Designing a nanobody against a YlxR family protein

The surface this nanobody covers, on a YlxR family protein from a Deltaproteobacteria bacterium, is assembled from helices, loops and short stretches of strand. It presents a leucine and two prolines toward the N-terminus, a loop carrying a tryptophan and an arginine, and several polar side chains. All structures and outcomes here are computed predictions, untested by experiment.

Target sequence: MSKSLQLRTCLGCGQRAPQPELVRLAAMPDGAIAADWRHRQPGRGGYLHQERSCWERFAARKGPVRSLQRSMSRAERQLLVARLRADSEL

Starting binder sequence: QVQLQESGGGLVQAGGSLRLSCVASGRSVQIVRVVWFRQAPGKERKFVAAIADGEPYYAESVKGRFTISRDNAKNTVHLQMNSLKPEDTAVYYCHSDSASENRLYWGKGTQVTVSS

Folding the sequences together gives this model.
């Protein structure tokens, strides 16, 4: 039982936060990195605050994402963030 | 499609209380995880509270004042807000995922205004 919530580090701002504050990023069956809202994808996940500033910080970078054990180009990060924004905004 | 609707917002004096509701409608989809966010004018959306697997969690700024609870019979989540302060003024949004889909759902928001 996880009565105390697990803390994860946000890939955008670097701050630790409980998981419910964060969106989990994981490799989907097709290999793409996407939001894993149900926490069903196996393996290590990346995490971001559900805040536009954290998404923009993440998308401005490129290279390794240690928690996902792979690199993500700036283009890949920008596409991921665009999808997060579309899912989160009217 | 699943639609979320927030309700219960309004104008209240500092120290007062409001009770927000987040109701899912549309397909027969059980709400699994519900998170409340709020957005003050000119500011970023900020986490307020969540209920996941029956466990509540709160942002530090609302702990002890706000209570999140779930009514599975009505597919509704409530946010009881007590001891309200002017800094709680914001549009409050709920979001959730469905049990059957890897999708995020948001409501349209409900305005909460706390006057001093």
């Amino acid at each position: 039982m996880s009565k105390s919530l697990q803390l994860r580090t946000c890939l955008g701002c670097g701050q630790r936060a409980p998981q419910p504050e964060l969106v989990r990023l994981a490799a989907m069956p097709d290999g793409a990195i996407a939001a894993d809202w149900r926490h069903r994808q196996p393996g290590r996940g990346g995490y971001l605050h559900q805040e536009r500033s954290c998404w923009e910080r993440f998308a401005a970078r490129k290279g390794p994402v240690r928690s996902l054990q792979r690199s993500m180009s700036r283009a890949e990060r920008q596409l991921l963030v665009a999808r997060l924004r579309a899912d989160s905004e009217l | 499609q699943v639609q979320l609707q927030e309700s219960g917002g309004g104008l209240v004096q500092a120290g007062g209380s409001l009770r927000l509701s987040c109701v899912a409608s549309g397909r027969s989809v059980q709400i699994v995880r519900v998170v409340w966010f709020r957005q003050a004018p000119g500011k970023e959306r900020k986490f307020v509270a969540a209920i996941a697997d029956g466990e509540p969690y709160y942002a530090e700024s609302v702990k002890g004042r706000f209570t999140i609870s779930r009514d599975n019979a009505k597919n509704t989540v409530h946010l009881q807000m007590n001891s309200l302060k002017p800094e709680d003024t914001a549009v409050y949004y709920c979001h959730s995922d469905s049990a059957s889909e890897n999708r995020l759902y948001w409501g349209k928001g409900t305005q909460v205004t706390v006057s001093s």

Numbering runs sequentially along each chain, without an antibody scheme. At the start, binder Tyr57 in CDR2 lies against target Leu5, Pro18 and Glu21, while CDR3 meets target Trp37 and Arg38. Each mutant is made from, and compared with, the best design so far, called the reference.

Predicted affinity for the target after Arg33Ser and Asn102Asp is reduced, so the starting design remains the reference. Binder Arg33 in CDR1 only grazes the target, whereas Asn102 in CDR3 hydrogen bonds to the backbone of target Ala35, Trp37 and Arg38. Aspartate lacks the amide's hydrogen bond donor, which may matter, but the mutant cannot be placed reliably and either substitution could be responsible.

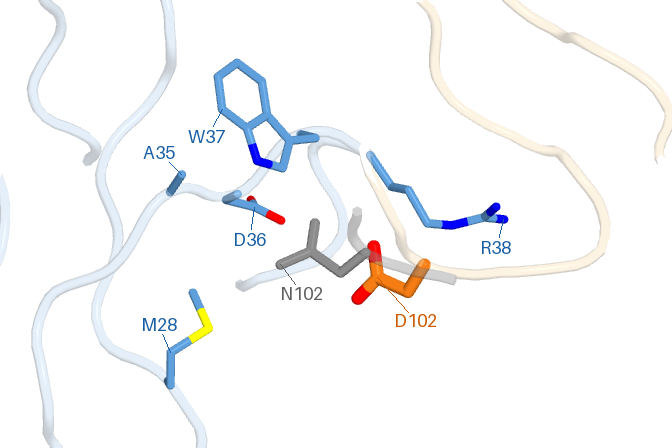
Asn102Asp is overlaid on the reference pose, with the old side chain gray, the new one orange and target residues, including Ala35, Trp37 and Arg38, blue. Throughout, dashed lines are the polar contacts of just the one model drawn; only those that persist from model to model count as bonds in the text.

The mutant carrying Arg33Ala, Tyr57Trp and Leu104Val is predicted to underperform the reference and is set aside. Its position on the target is uncertain. Tryptophan is bulkier than binder Tyr57 and lacks the hydroxyl available to target Glu21, while valine has less reach than Leu104, the CDR3 residue resting on target Trp37. Either change, or the loss of binder Arg33, could contribute.

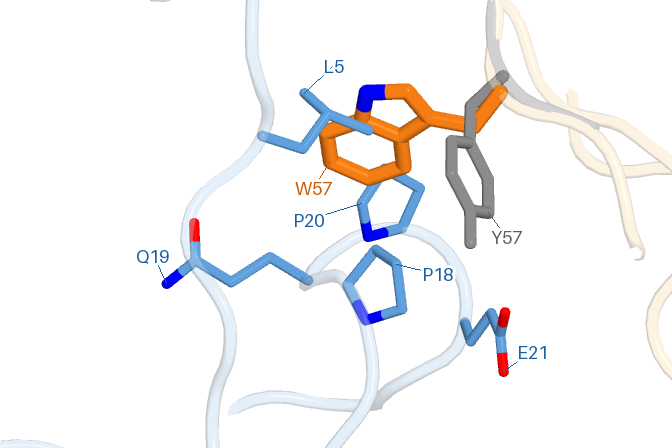
Tyr57Trp is overlaid on the reference pose beside target Leu5, Pro18, Pro20 and Glu21.

If the binder receives Ser100Phe and Leu104Pro in CDR3, it is expected to bind far more strongly, and this mutant becomes the reference. Binder Pro104 keeps the contact with target Trp37 and adds Asp87, and binder His95 now also meets Trp37. Position 100 only brushes target Arg38, before and after. Proline restricts the backbone and may settle the loop against the indole ring, although the two substitutions are not tested apart.

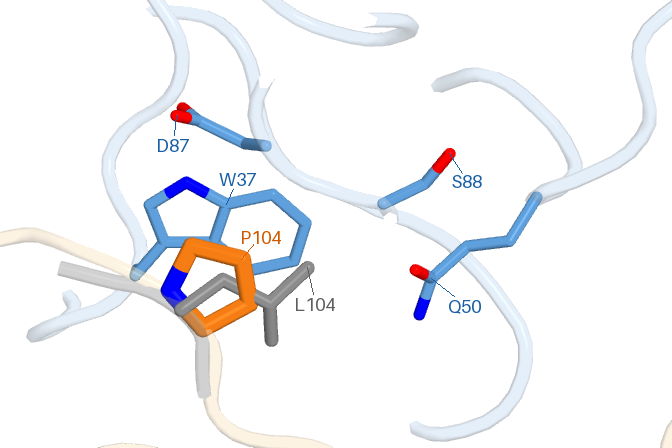
Leu104Pro is shown with target Trp37, Gln50, Asp87 and Ser88.

Glu55Ile in CDR2 with Ser98Arg in CDR3 has a roughly neutral influence on predicted binding, and neither is kept. Binder Glu55 skims target Met1 and Ser2, and isoleucine finds no lasting partner. Residue 98 stays at the fringe of target Arg38. A new hydrogen bond from binder His95 to target Gln50 brings no evident net gain.

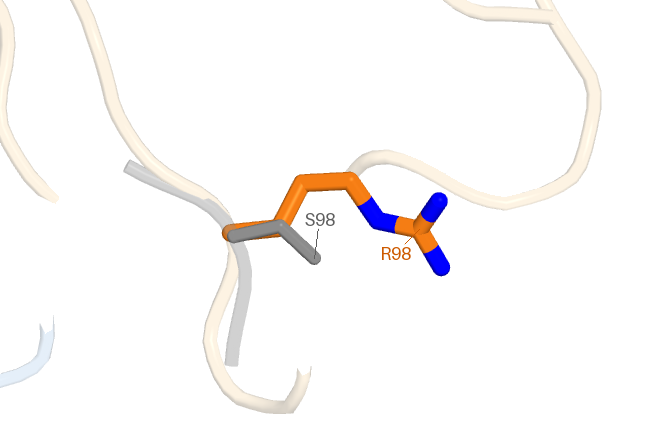
Ser98Arg is shown with no target residue near enough to draw.

Modelled affinity after Tyr57Leu and Pro104Lys is greatly reduced, and the reference stands. There, binder Tyr57 covers target Leu5, Pro18 and Pro20, and binder Pro104 sits against target Trp37 and Asp87. The mutant has no dependable pose. Removing an aromatic ring from one patch while putting a flexible, charged chain into the other plausibly disturbs both.

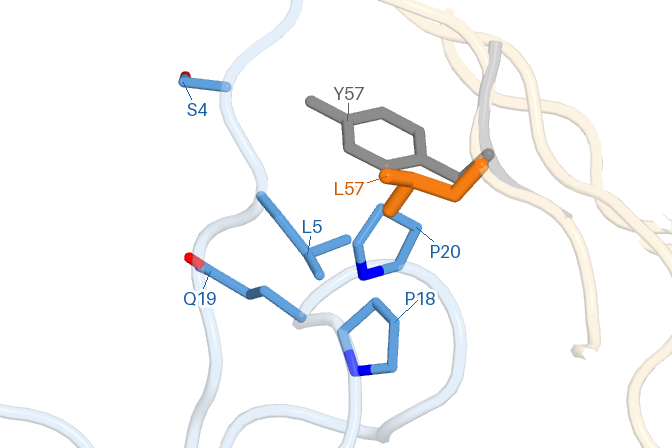
Tyr57Leu is overlaid on the reference pose near target Leu5, Pro18 and Pro20.

The single CDR2 mutant Ala52Asp outperforms the reference in the predictions and replaces it. Neither alanine nor aspartate holds a steady contact with the target here, but nearby binder Ala50 gains one with target Pro20. The benefit may therefore be indirect, perhaps a small shift in how CDR2 sits.

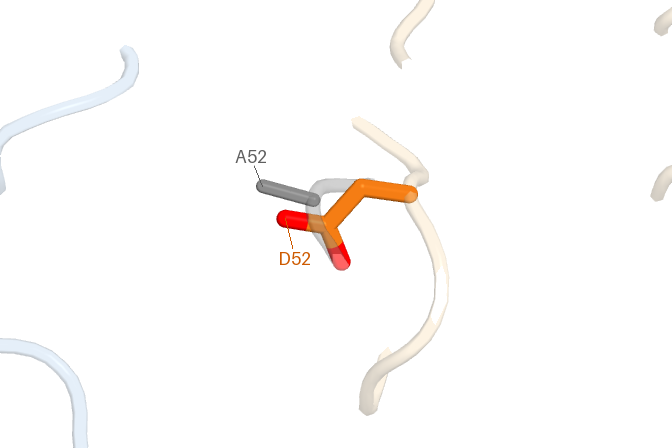
Ala52Asp is shown with no target residue within drawing distance.

If the binder takes Ser98Thr and Pro104Val, it is predicted to bind less strongly, so neither is kept. Binder Thr98 gains a backbone hydrogen bond to target Arg38, but Val104 reaches only target Trp37, giving up Asp87. Binder Ala50 and Asp97 also lose touch with target Pro20 and Trp37, respectively. Losses in two loops suggest that the binder sits differently.

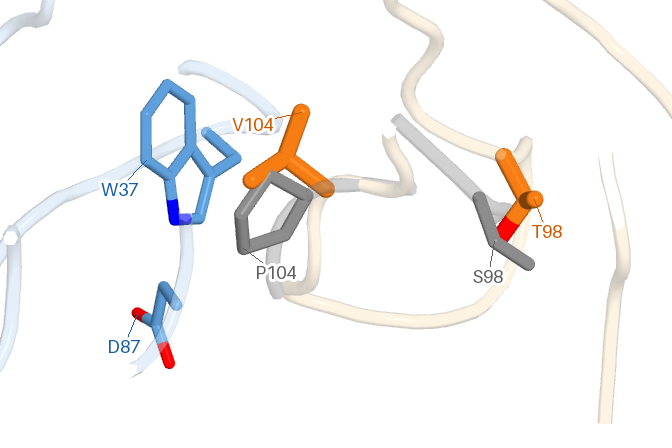
Pro104Val and Ser98Thr are shown with target Trp37 and Asp87.

Ala50Arg in CDR2 strongly disfavors modelled binding, so alanine stays. Both side chains lie against target Pro20, and the contact partner alone does not explain the drop. A likely reading is that a site suited to a methyl group poorly accommodates a long, charged chain, especially against a nonpolar proline ring.

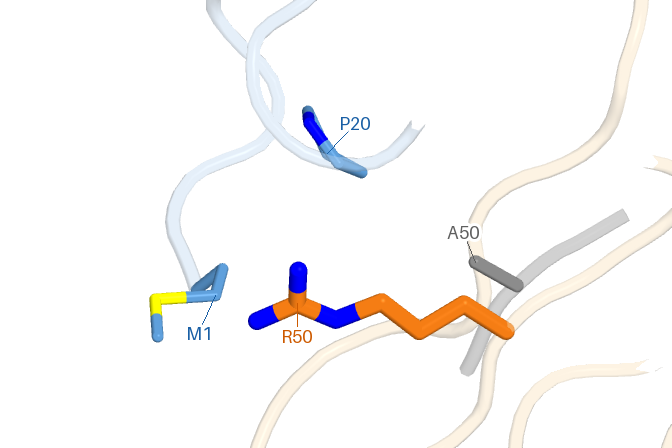
Ala50Arg is shown with target Met1 and Pro20.

Predicted affinity after Ala50Arg, Tyr57Phe and Phe100Met is greatly reduced, and the mutant is discarded. Phenylalanine lacks the hydroxyl that binder Tyr57 offers to target Glu21, and binder Phe100 is peripheral, but the new pose is too uncertain to interpret. Since Ala50Arg is costly on its own, this result says little about its companions.

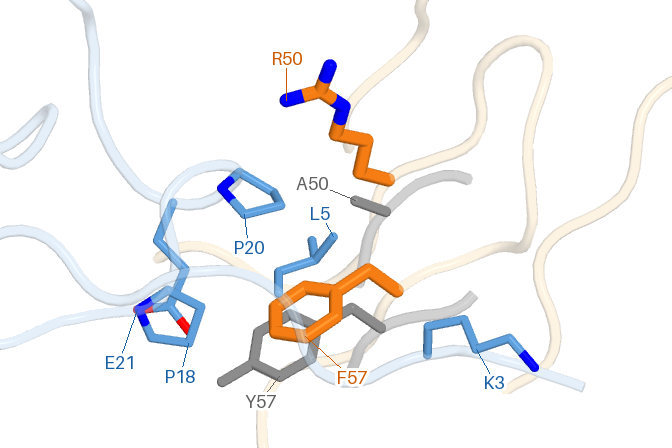
Tyr57Phe and Ala50Arg are shown near target Leu5, Pro18, Pro20 and Glu21.

The mutant with Tyr57Phe, Asp97Pro and Ser98Ala is predicted to outperform the reference and takes its place. Binder Phe57 keeps target Pro20 and gains Ser4, while giving up Pro18 and Glu21, hydrogen bond included. Binder Phe47 and Ala50 also part from Pro20. In CDR3, Pro97 rests on target Trp37 as aspartate did, and Ala98 grazes target Arg38. Exchanging a carboxylate for a nonpolar ring beside the indole may help, but the credit belongs to the three together.

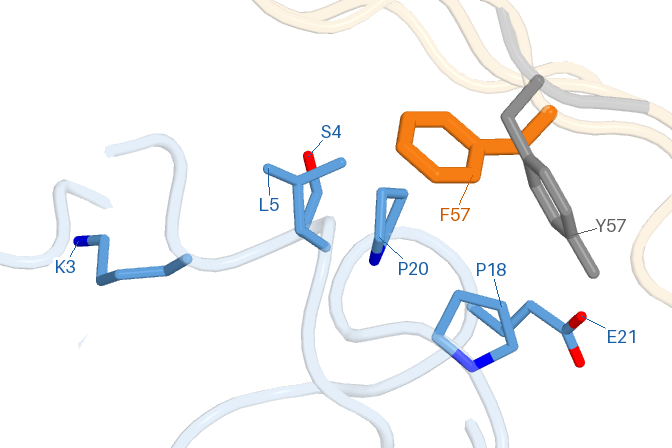
Tyr57Phe is shown with target Ser4, Leu5, Pro18, Pro20 and Glu21.

If the binder carries Arg103Ala and Pro104Ile, it is expected to bind far less strongly, and the reference holds. Binder residue 103 hardly reaches target Trp37 in either form, and Ile104 meets Trp37 and Asp87 just as proline does. Only the contact of binder Phe57 with target Ser4 disappears, which scarcely explains so large a fall. Proline's hold on the loop's shape may be what is missed, though arginine could matter too.

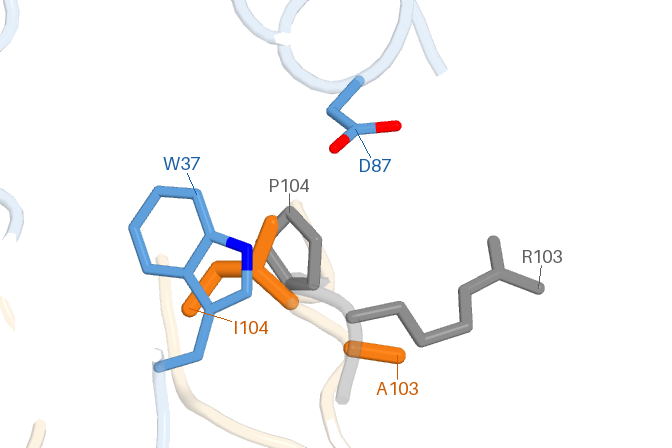
Pro104Ile and Arg103Ala are shown with target Trp37 and Asp87.

Val29Phe, Phe57Tyr and Phe100Tyr together have a roughly neutral influence on computed binding and are not carried forward. Residue 29 in CDR1 has no settled partner either way, and binder residue 100 still just skims target Arg38. Binder Tyr57 keeps target Pro20 and trades Ser4 for Leu5, so the interface changes little, although opposing effects could be cancelling.

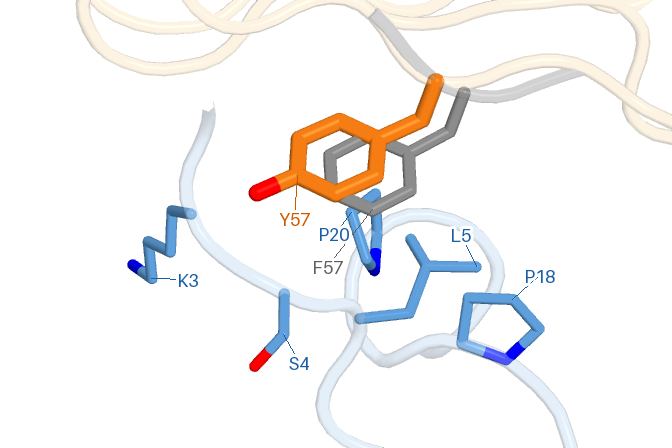
Phe57Tyr is shown with target Ser4, Leu5, Pro18 and Pro20.

Predicted affinity after Glu55Leu and Ala99Pro is improved, making this mutant the reference. Where binder Glu55 only brushes the target's N-terminus, Leu55 settles against target Leu5, a natural hydrophobic pairing. Binder Asp52 now touches target Ser4 and Pro20 as well. Binder Pro99 preserves the backbone hydrogen bond to target Arg38 and may stiffen CDR3, so either substitution could be helping.

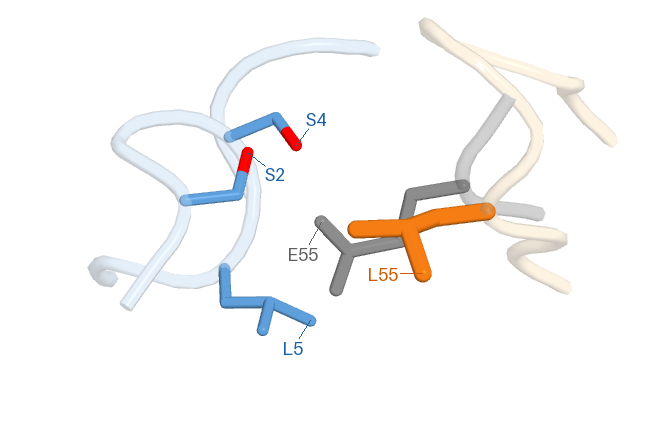
Glu55Leu is shown with target Ser2, Ser4 and Leu5.

The mutant with Phe57Tyr and Phe100Ile underperforms the reference in the predictions and is dropped. Binder Phe57 spans target Ser4, Leu5, Pro18 and Pro20, whereas tyrosine retains only Ser4 and Pro20. Binder Asp52 loses Ser4 and binder Leu55 loses Leu5, and a new backbone hydrogen bond from Ile100 to target Arg38 evidently does not compensate. Tyrosine is tolerated earlier, so any cost of its hydroxyl probably depends on the packing around it.

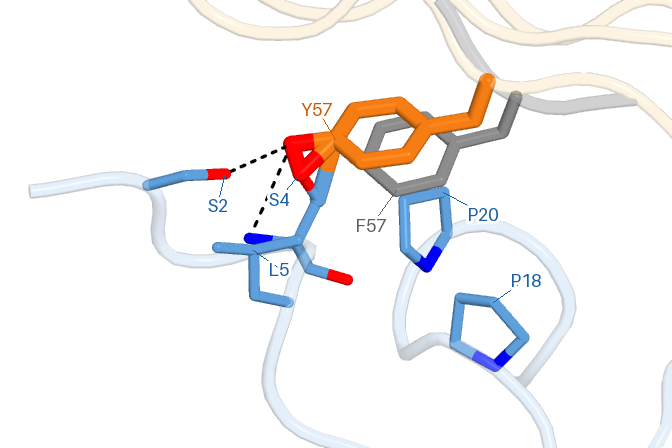
Phe57Tyr is shown beside target Ser2, Ser4, Leu5, Pro18 and Pro20.

If the binder receives Leu55Trp, Phe57Ile and Glu101Arg, it is predicted to bind far less strongly, and the reference remains. Binder Trp55 leaves target Leu5 for Met1 and Lys3, and binder Ile57 covers only target Pro18 and Pro20. Binder Asp52 loses its contacts, and His95 its hydrogen bond to target Gln50. Uncovering Leu5 is a plausible cause, though binder Arg101 also brings a like charge to the fringe of target Arg38.

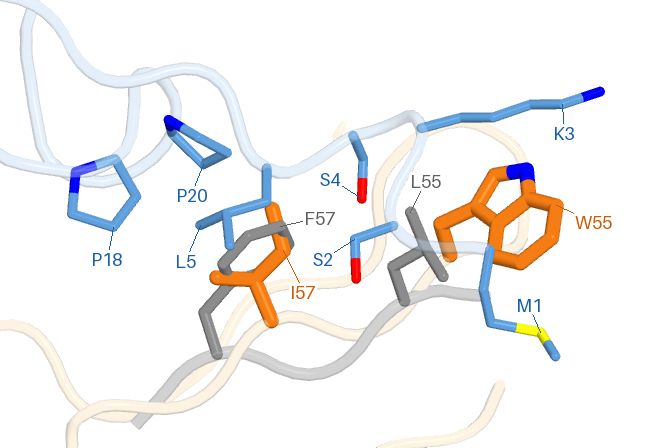
Phe57Ile and Leu55Trp are shown with target Met1, Lys3, Leu5, Pro18 and Pro20.

Pro99Asn, Asn102Phe and Pro104Leu in CDR3 together strongly disfavor predicted binding and are rejected. The mutant cannot be positioned with confidence. Two prolines give way to more flexible residues, and a phenyl ring cannot reproduce the hydrogen bonds from binder Asn102 to the backbone of target Ala35 and Trp37. The loop may lose both its shape and its anchor.

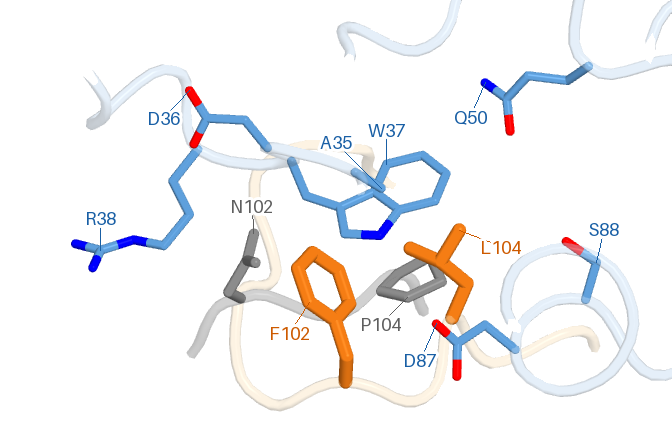
Asn102Phe and Pro104Leu are overlaid on the reference pose near target Ala35, Trp37, Arg38 and Asp87.

The best design overall carries Ala52Asp, Glu55Leu, Tyr57Phe, Asp97Pro, Ser98Ala, Ala99Pro, Ser100Phe and Leu104Pro. It is predicted to be far better than the starting binder, and its interface is modelled with confidence.

Final binder sequence: QVQLQESGGGLVQAGGSLRLSCVASGRSVQIVRVVWFRQAPGKERKFVAAIDDGLPFYAESVKGRFTISRDNAKNTVHLQMNSLKPEDTAVYYCHSPAPFENRPYWGKGTQVTVSS

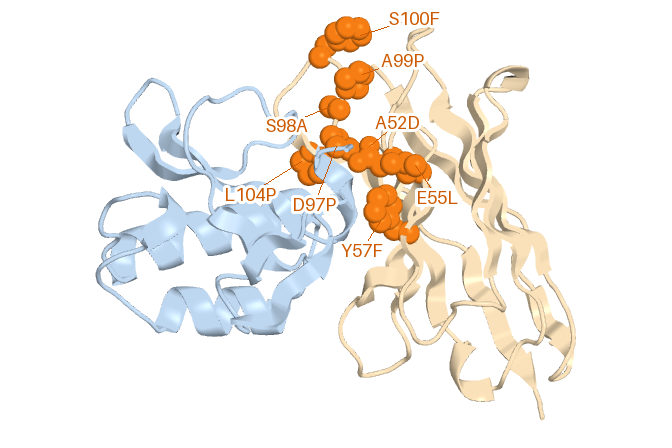
The final complex is shown with the target pale blue, the binder pale orange and the side chains that differ from the start as orange spheres.

Against target Ser4, Leu5, Pro18 and Pro20, the predictions favor a nonpolar cover from CDR2, with Phe57 spanning the patch and Leu55 meeting Leu5. They also prefer aspartate to alanine at binder position 52, and strongly prefer alanine to arginine at 50. Only those two preferences come from single substitutions; the others are inferred from combinations.

Around target Trp37 and Arg38, they favor a proline-rich CDR3. Binder His95, Pro97 and Pro104 lie against the tryptophan, Pro99 hydrogen bonds to the arginine through its backbone, and the amide of Asn102 holds the target's main chain. The framework adds contacts that no mutant tests: binder Phe37 with target Gln50, Glu44 with Arg52 and Ser53, Lys46 in a salt bridge with Glu51, Phe47 with Glu21, and Trp106 with Ser88.

The predictions argue against a long, charged chain at binder position 50, an aliphatic residue at 57, and replacing Asn102 or Pro104, since every mutant with such a change falls behind. What they favor is a close nonpolar fit on one patch and a stiff, hydrogen-bonded loop on the other.